Engineer: The target is a putative pyridoxamine 5'-phosphate oxidase domain protein from Pseudonocardiaceae: MLPDEVLALLAGRPVPGRWDPVIPLLTTDPDGVPRICLLSRAELDVGRHVVRCAVRSRRTSANLRRGGPAVLLVVGATTSFSVRARVGRTVHDDGGLGAELVVTEVEADSLGIPLRSMGFQVDEGLARAERWDDNEALFARLATPEAAALGGEETSA

The starting design is a 66-residue minibinder: MKIIAFRHPDNSVYANLEDGDETVFLEVYKDKSDKEALRLLKKLEDKVKAFLRKQGFNPDGLKIEA

Computed backbone of the complex, before any changes:
């Protein structure tokens, strides 16, 4: 489960006229190089045991559809959280992909000094330009439990 | 509906079920040759077909794409 501080940092949606954190999502390109996609809380929905994200970048979407590991970087007041996950489900529509990230590990790095998250000033037109309302539809589709009975299994040698 | 498999740079093979605009993770195989991974994918196909029949669906259209 996610730590309470991570849940609090990811809860809610950006408010126009305020600063809001940038939440980097790391995936792996086919050549093994990490790819960074910058999300806001508008592209994230925290479930009981998973984090749902909405992505419109074509390359990051392709990485998520192939499955595999992903990492969210969540920066708190004095602690950096690496939320390590595996892609569980994806759904897509004409303009975006929703992915359910099943949390496998949360690495907390307490630096003993104040941290500042990367952030942005929420502009009035940003919600429309970034199609934030469309994200909610993707989250709703992901929240409907389906093929969970088939479950993920790891097979090693 | 199809089972899609990708070999990742760390030598793992991820198998996902794709149905239209949705995918779901099924299994991952670590450090398996292509021959061994294909054998595991065929076993996975049988498991998925059995599940689909149990749920009342026709599994005959299920394919493996690797």
């Amino acid at each position: 489960m996610l730590p309470d501080e991570v849940l609090a940092l990811l809860a809610g949606r950006p408010v126009p006229g305020r600063w809001d954190p940038v939440i980097p999502l790391l995936t792996t390109d086919p050549d093994g190089v990490p790819r960074i996609c910058l999300l806001s809380r508008a592209e994230l929905d925290v479930g009981r045991h998973v984090v749902r994200c909405a992505v419109r970048s074509r390359r990051t979407s392709a990485n998520l559809r192939r499955g595999g590991p992903a990492v969210l970087l969540v920066v708190g007041a004095t602690t950096s959280f690496s939320v390590r996950a595996r892609v569980g489900r994806t759904v897509h529509d004409d303009g975006g992909l929703g992915a359910e990230l099943v949390v496998t590990e949360v690495e907390a790095d307490s630096l003993g000094i104040p941290l500042r998250s990367m952030g942005f000033q929420v502009d009035e037109g940003l919600a429309r330009a970034e199609r934030w309302d469309d994200n909610e539809a993707l989250f709703a589709r992901l929240a409907t439990p389906e093929a969970a009975a088939l479950g993920g299994e790891e097979t090693s040698a | 509906m199809k089972i899609i498999a990708f070999r990742h740079p760390d030598n793992s093979v991820y198998a996902n079920l794709e149905d239209g605009d949705e995918t779901v993770f099924l299994e991952v195989y670590k450090d398996k040759s292509d021959k061994e991974a294909l054998r595991l994918l065929k076993k996975l196909e049988d498991k998925v077909k059995a599940f689909l029949r149990k749920q009342g669906f026709n599994p005959d259209g299920l394919k493996i794409e690797a």

How does it sit?

Analyst: Its third strand pairs with a target strand: binder D21, T23 and F25 make backbone hydrogen bonds to target H92, T90 and G88. Binder D21 and E22 form salt bridges with target arginines, while its first two strands rest against target R66, G68 and R86. All structures and outcomes here are a model's predictions, plausible but never checked by measurement.

Engineer: What about D21L? This loop aspartate lies against target H92 and forms a salt bridge with R141.

Analyst: Predicted binding is far weaker, and the variant has no reliable placement. Leucine removes a negative charge beside an arginine, which probably unsettles this end of the paired strands.

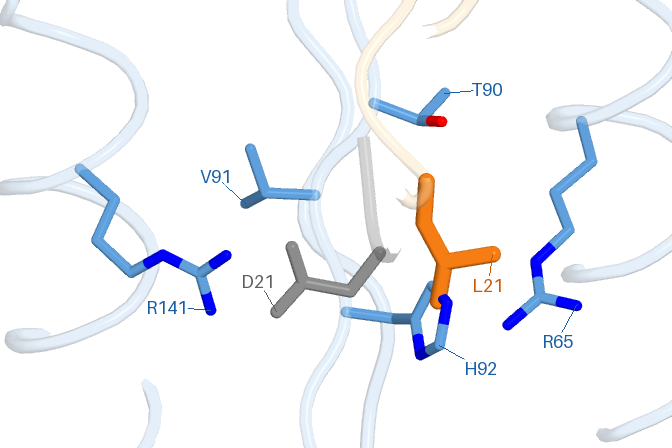
Binder D21L, overlaid on the earlier pose near target H92 and R141, with the old side chain gray, the new one orange and target residues blue. Throughout, dashed lines are the polar contacts of just the one model drawn; the description keeps to bonds found in a majority of the models.

Engineer: And E27G, in the third strand, where the glutamate has no lasting target contact?

Analyst: Computed binding goes up, making this the baseline. Glycine only grazes target S156. Removing an acid near target E153 and E154 may relieve repulsion.

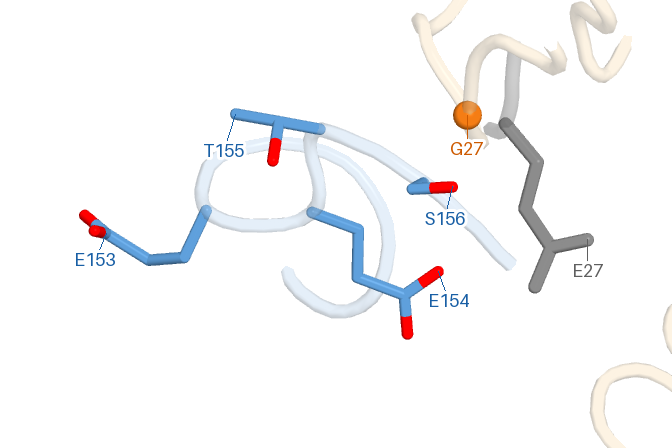
Binder E27G with target E153, E154, T155 and S156.

Engineer: Take F25M with L26F. In that same strand, F25 rests on target R86 and G88, and L26 on L150.

Analyst: The pair is heavily disfavored by the calculation, with no convincing pose. Losing the flat ring at 25 or crowding position 26 could each be responsible.

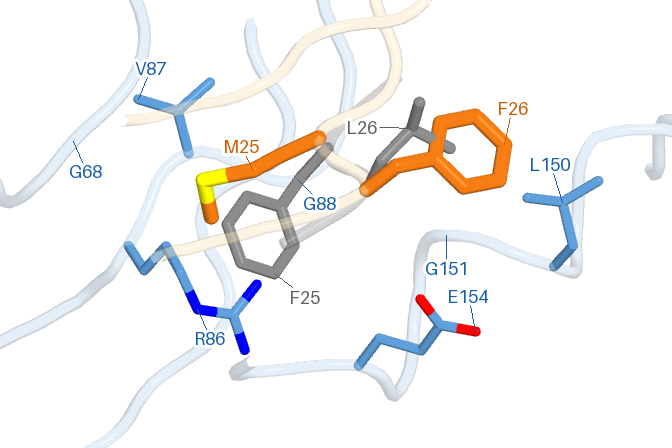
Binder F25M and L26F, overlaid on the earlier pose near target R86, G88 and L150.

Engineer: How do T23N and V28Q fare? Binder T23 hydrogen-bonds to target T90 through backbone and side chain, while the V28 backbone bonds to T155 and S156.

Analyst: They underperform in silico. N23 keeps only the backbone pairing. Q28 holds T155 and meets E154 but loses S156, and binder H8 gains contact with target R66. Threonine's hydroxyl and preference for strands may be missed, though neither replacement is isolated.

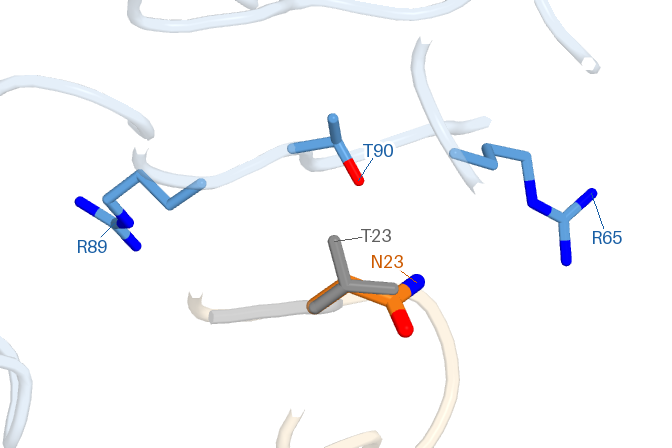
Binder T23N with target R65, R89 and T90.

Engineer: What of D21M with V48F? D21 engages target H92 and R141, and V48, in the binder's helix, brushes L150.

Analyst: Computed binding drops sharply, and no dependable pose emerges. Methionine, like leucine, cannot replace the aspartate's charge, though the bulky phenylalanine may also contribute.

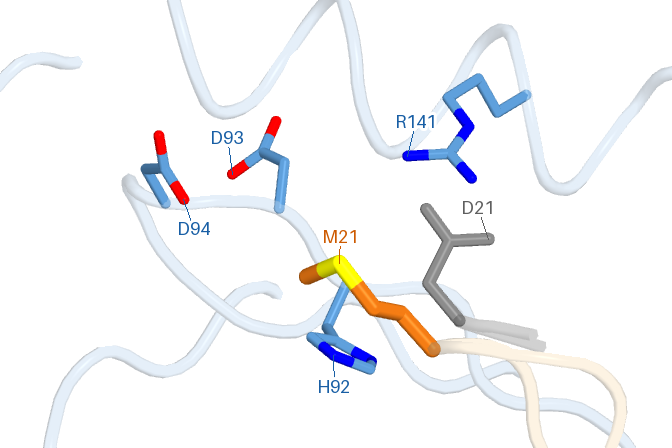
Binder D21M, overlaid on the earlier pose near target H92, D93, D94 and R141.

Engineer: Consider A15V and F51Y. A15, in the second strand, has no persistent target contact, while the helix's F51 leans on target A147 and L150.

Analyst: Predicted binding is stronger, and both enter the baseline. Neither new side chain holds a steady contact, but hydrogen bonds appear from binder H8 and N16 to the backbone of target G67 and R65, and from binder Q55 to target R89. The benefit may be indirect, perhaps a subtle reseating of the binder.

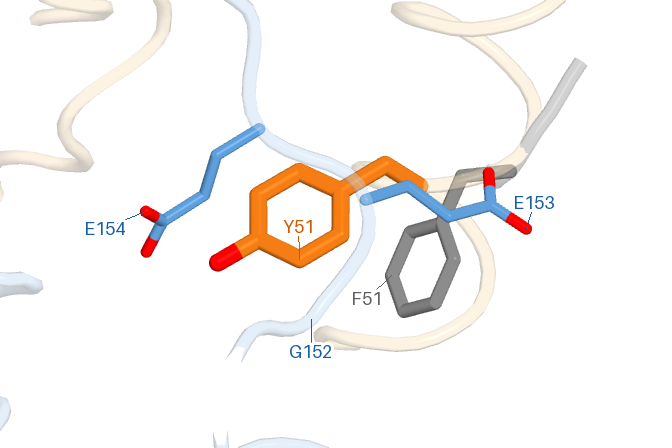
Binder F51Y, with the old binder overlaid on the new pose, near target G152, E153 and E154.

Engineer: And E22Q with L26Q? Binder E22 forms salt bridges with target R89 and R141 and touches V91. L26 now has no stable target contact.

Analyst: This variant underperforms badly in silico and lacks a trustworthy pose. A neutral amide cannot form those salt bridges, and a polar residue at 26 might also disturb the binder's fold.

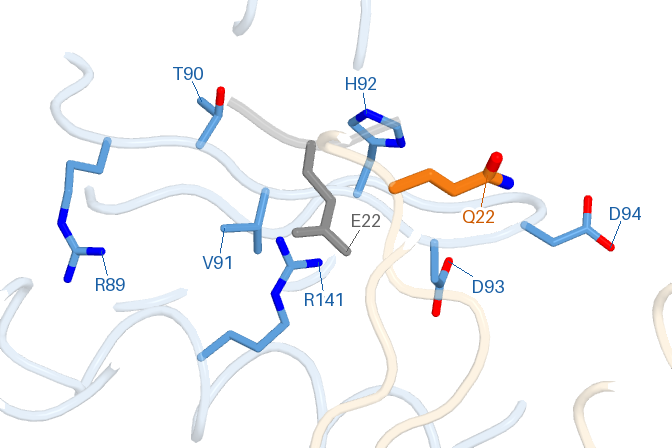
Binder E22Q with target R89, V91 and R141.

Engineer: What happens with A50L and K54I, helix positions that keep no regular contact with the target?

Analyst: Computed binding is essentially unchanged, so the baseline stays. L50 remains unengaged and I54 just skims target A148, apparently burying too little surface to matter.

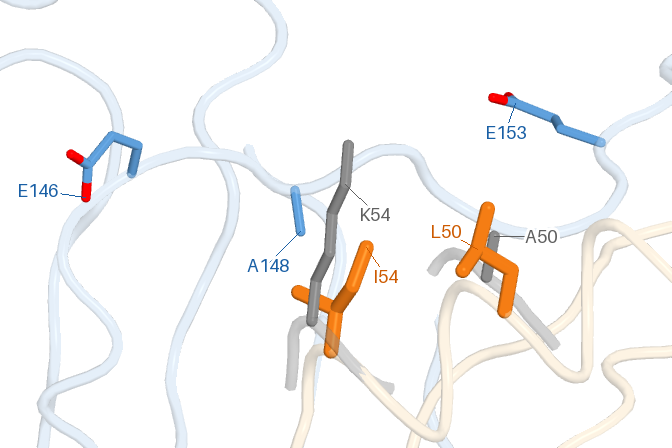
Binder A50L and K54I with target E146, A148 and E153.

Engineer: How about P9A? This loop proline sits against target G32.

Analyst: It is favored by the calculation and joins the baseline. Alanine lightly touches target P30, D31 and G32. Freeing the backbone from proline's ring may let the loop settle more comfortably.

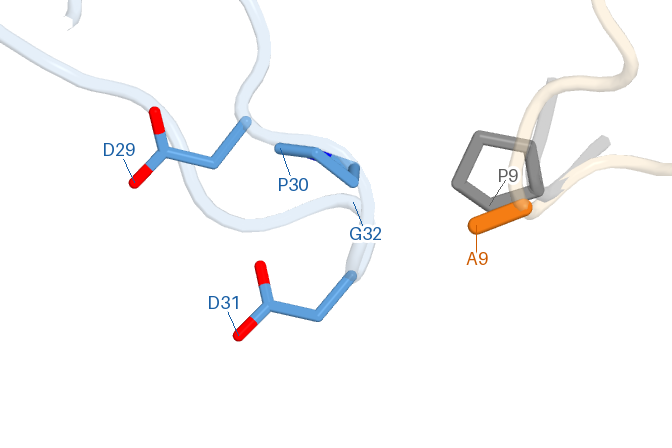
Binder P9A with target P30, D31 and G32.

Engineer: Then A9S with K47T? A9 has those light contacts, and the helix's K47 grazes target L150.

Analyst: Predicted binding is much weaker. Both new residues keep the same faint contacts, while binder Y51 loses a contact it had gained with target A147. That hardly explains so large a drop.

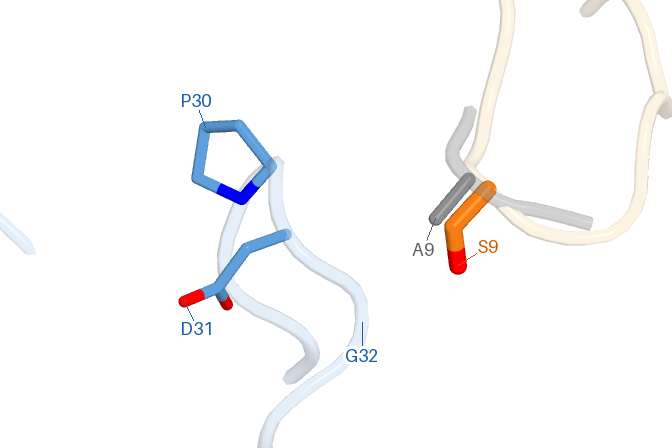
Binder A9S with target P30, D31 and G32.

Engineer: What about E22A with F25Q? E22 pairs with target R89 and R141, and F25 covers R86 and G88.

Analyst: Computed binding falls steeply, leaving the pose uncertain. The charge and the aromatic ring vanish together, so either loss could account for it.

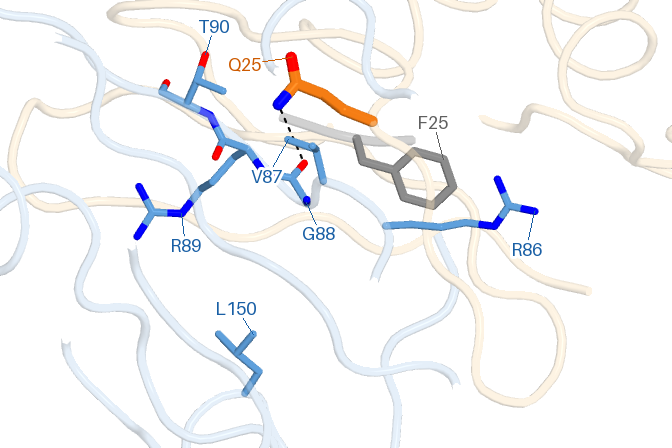
Binder F25Q with target R86, G88 and L150.

Engineer: And H8L with Y29L? H8, in the first strand, hydrogen-bonds to the backbone of target G67. Y29, in the third, lies on G152.

Analyst: The calculation strongly disfavors them and finds no credible placement. Leucine's side chain cannot make the histidine's hydrogen bond, and it offers less flat surface than tyrosine. Either could matter.

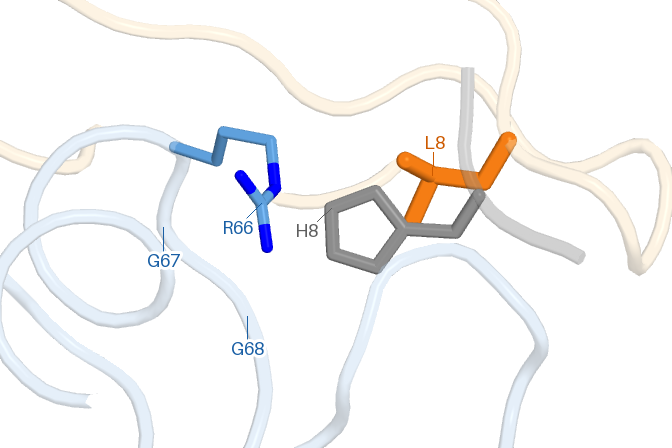
Binder H8L, overlaid on the earlier pose near target R66, G67 and G68.

Engineer: Take V28R and Q55N. Binder V28 now rests against target E153, and Q55, in the helix, hydrogen-bonds to R89 and T144.

Analyst: Predicted binding is weaker. R28 merely brushes target E153 and E154, without a salt bridge. N55 only skims R89 and P145, so the shorter amide probably cannot reach its partners, although R28 may share the cost.

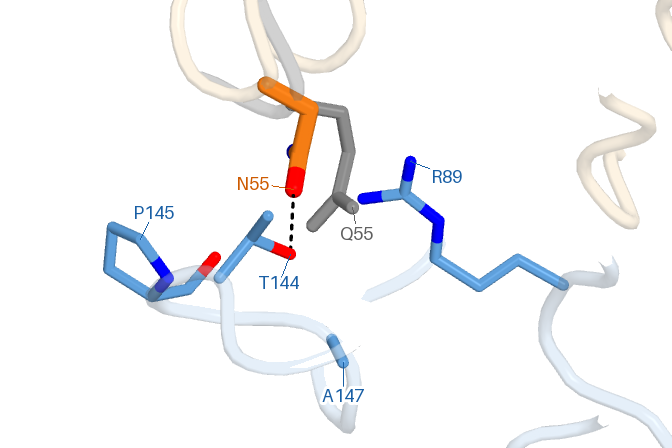
Binder Q55N with target R89, T144 and P145.

Engineer: What do D21E and F25W do? The aspartate engages target H92 and R141, and the phenylalanine R86 and G88.

Analyst: They underperform by a wide margin in silico. Both keep their backbone pairing, and W25 adds target A149, but E21 loses the R141 salt bridge. Length may matter as well as charge at 21, or tryptophan may be too bulky.

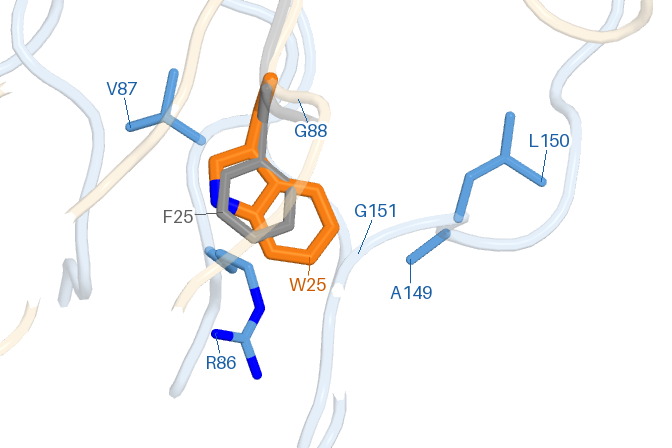
Binder F25W with target R86, G88 and A149.

Engineer: How about F6N with L44V? F6, in the first strand, leans on target R66, and the helix's L44 on G151.

Analyst: Computed binding goes up, and the baseline takes both. N6 still lies against R66 and adds a hydrogen bond to its backbone. V44 loses steady contact, while binder Y14 gains target P69. The new hydrogen bond is a plausible cause, but is not isolated.

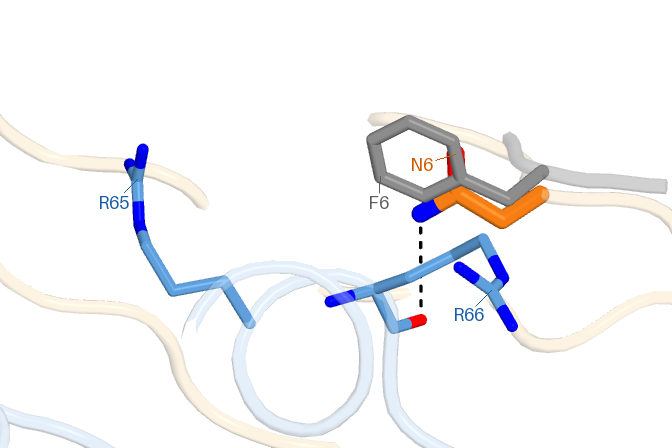
Binder F6N with target R65 and R66.

Engineer: And A9M with E22D? A9 lightly meets the target's P30 to G32 loop, while E22 touches V91 and bridges R89 and R141.

Analyst: The pair is disfavored by the calculation. M9 presses against target D31 and G32. D22 keeps V91 and R141 and bonds to the H92 backbone, but loses R89. Despite some gains nearby, binder D21 loses its backbone pairing with H92, N16 its bond to R66, and E18 a salt bridge with R65. The shorter acid may pull the interface out of alignment, though methionine could contribute.

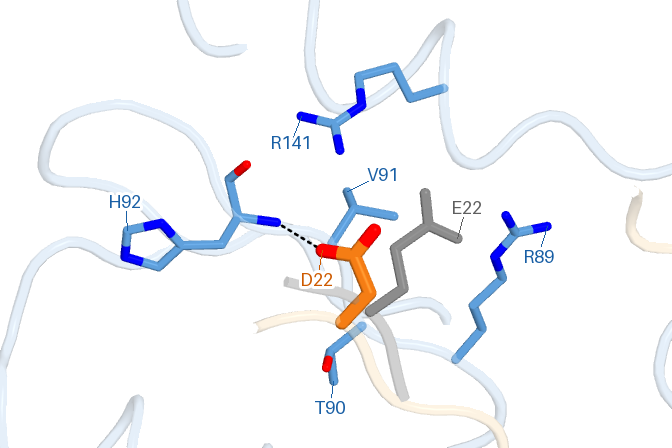
Binder E22D with target R89, H92 and R141.

Engineer: Which design comes out best overall?

Analyst: The one carrying F6N, P9A, A15V, E27G, L44V and F51Y. Its predicted binding is far stronger than the starting design's, and its modelled interface is confident. Its sequence is: MKIIANRHADNSVYVNLEDGDETVFLGVYKDKSDKEALRLLKKVEDKVKAYLRKQGFNPDGLKIEA

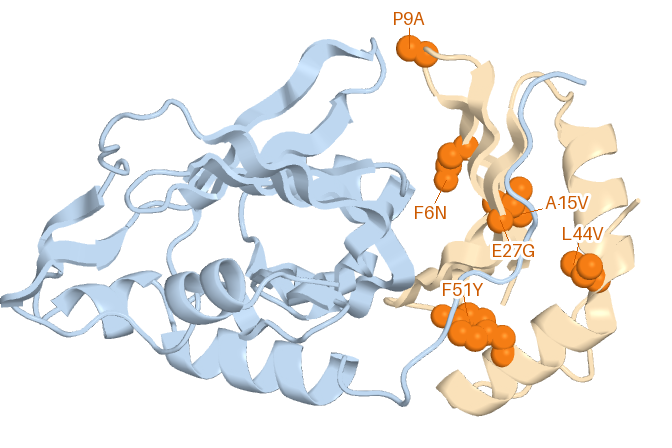
The final complex, with the target pale blue, the binder pale orange and side chains that differ from the start as orange spheres.

Engineer: So what does this target want from a binder?

Analyst: The predictions favor a strand paired with target G88, T90 and H92. Along it, they favor aspartate at binder position 21, glutamate at 22 to reach target R89 and R141, threonine at 23 beside T90, and phenylalanine at 25 over R86 and G88. D21's own salt bridge is absent from the final model, so charge may not be its whole role.

Around that strand, binder N6, H8 and N16 supply polar groups to the target backbone from R65 to G67, E18 pairs with R65, and Q55 reaches R89 and T144. Binder tyrosines 14, 29 and 51 cover target P69, G152 and L150 respectively, and small residues suit 9 and 27, namely alanine and glycine.

The predictions argue against hydrophobic residues at 21, neutralizing or shortening E22, replacing F25, and removing the hydrogen bonds at 8, 23 and 55. Apart from D21L, those warnings rest on paired replacements, so they are less certain for any single position.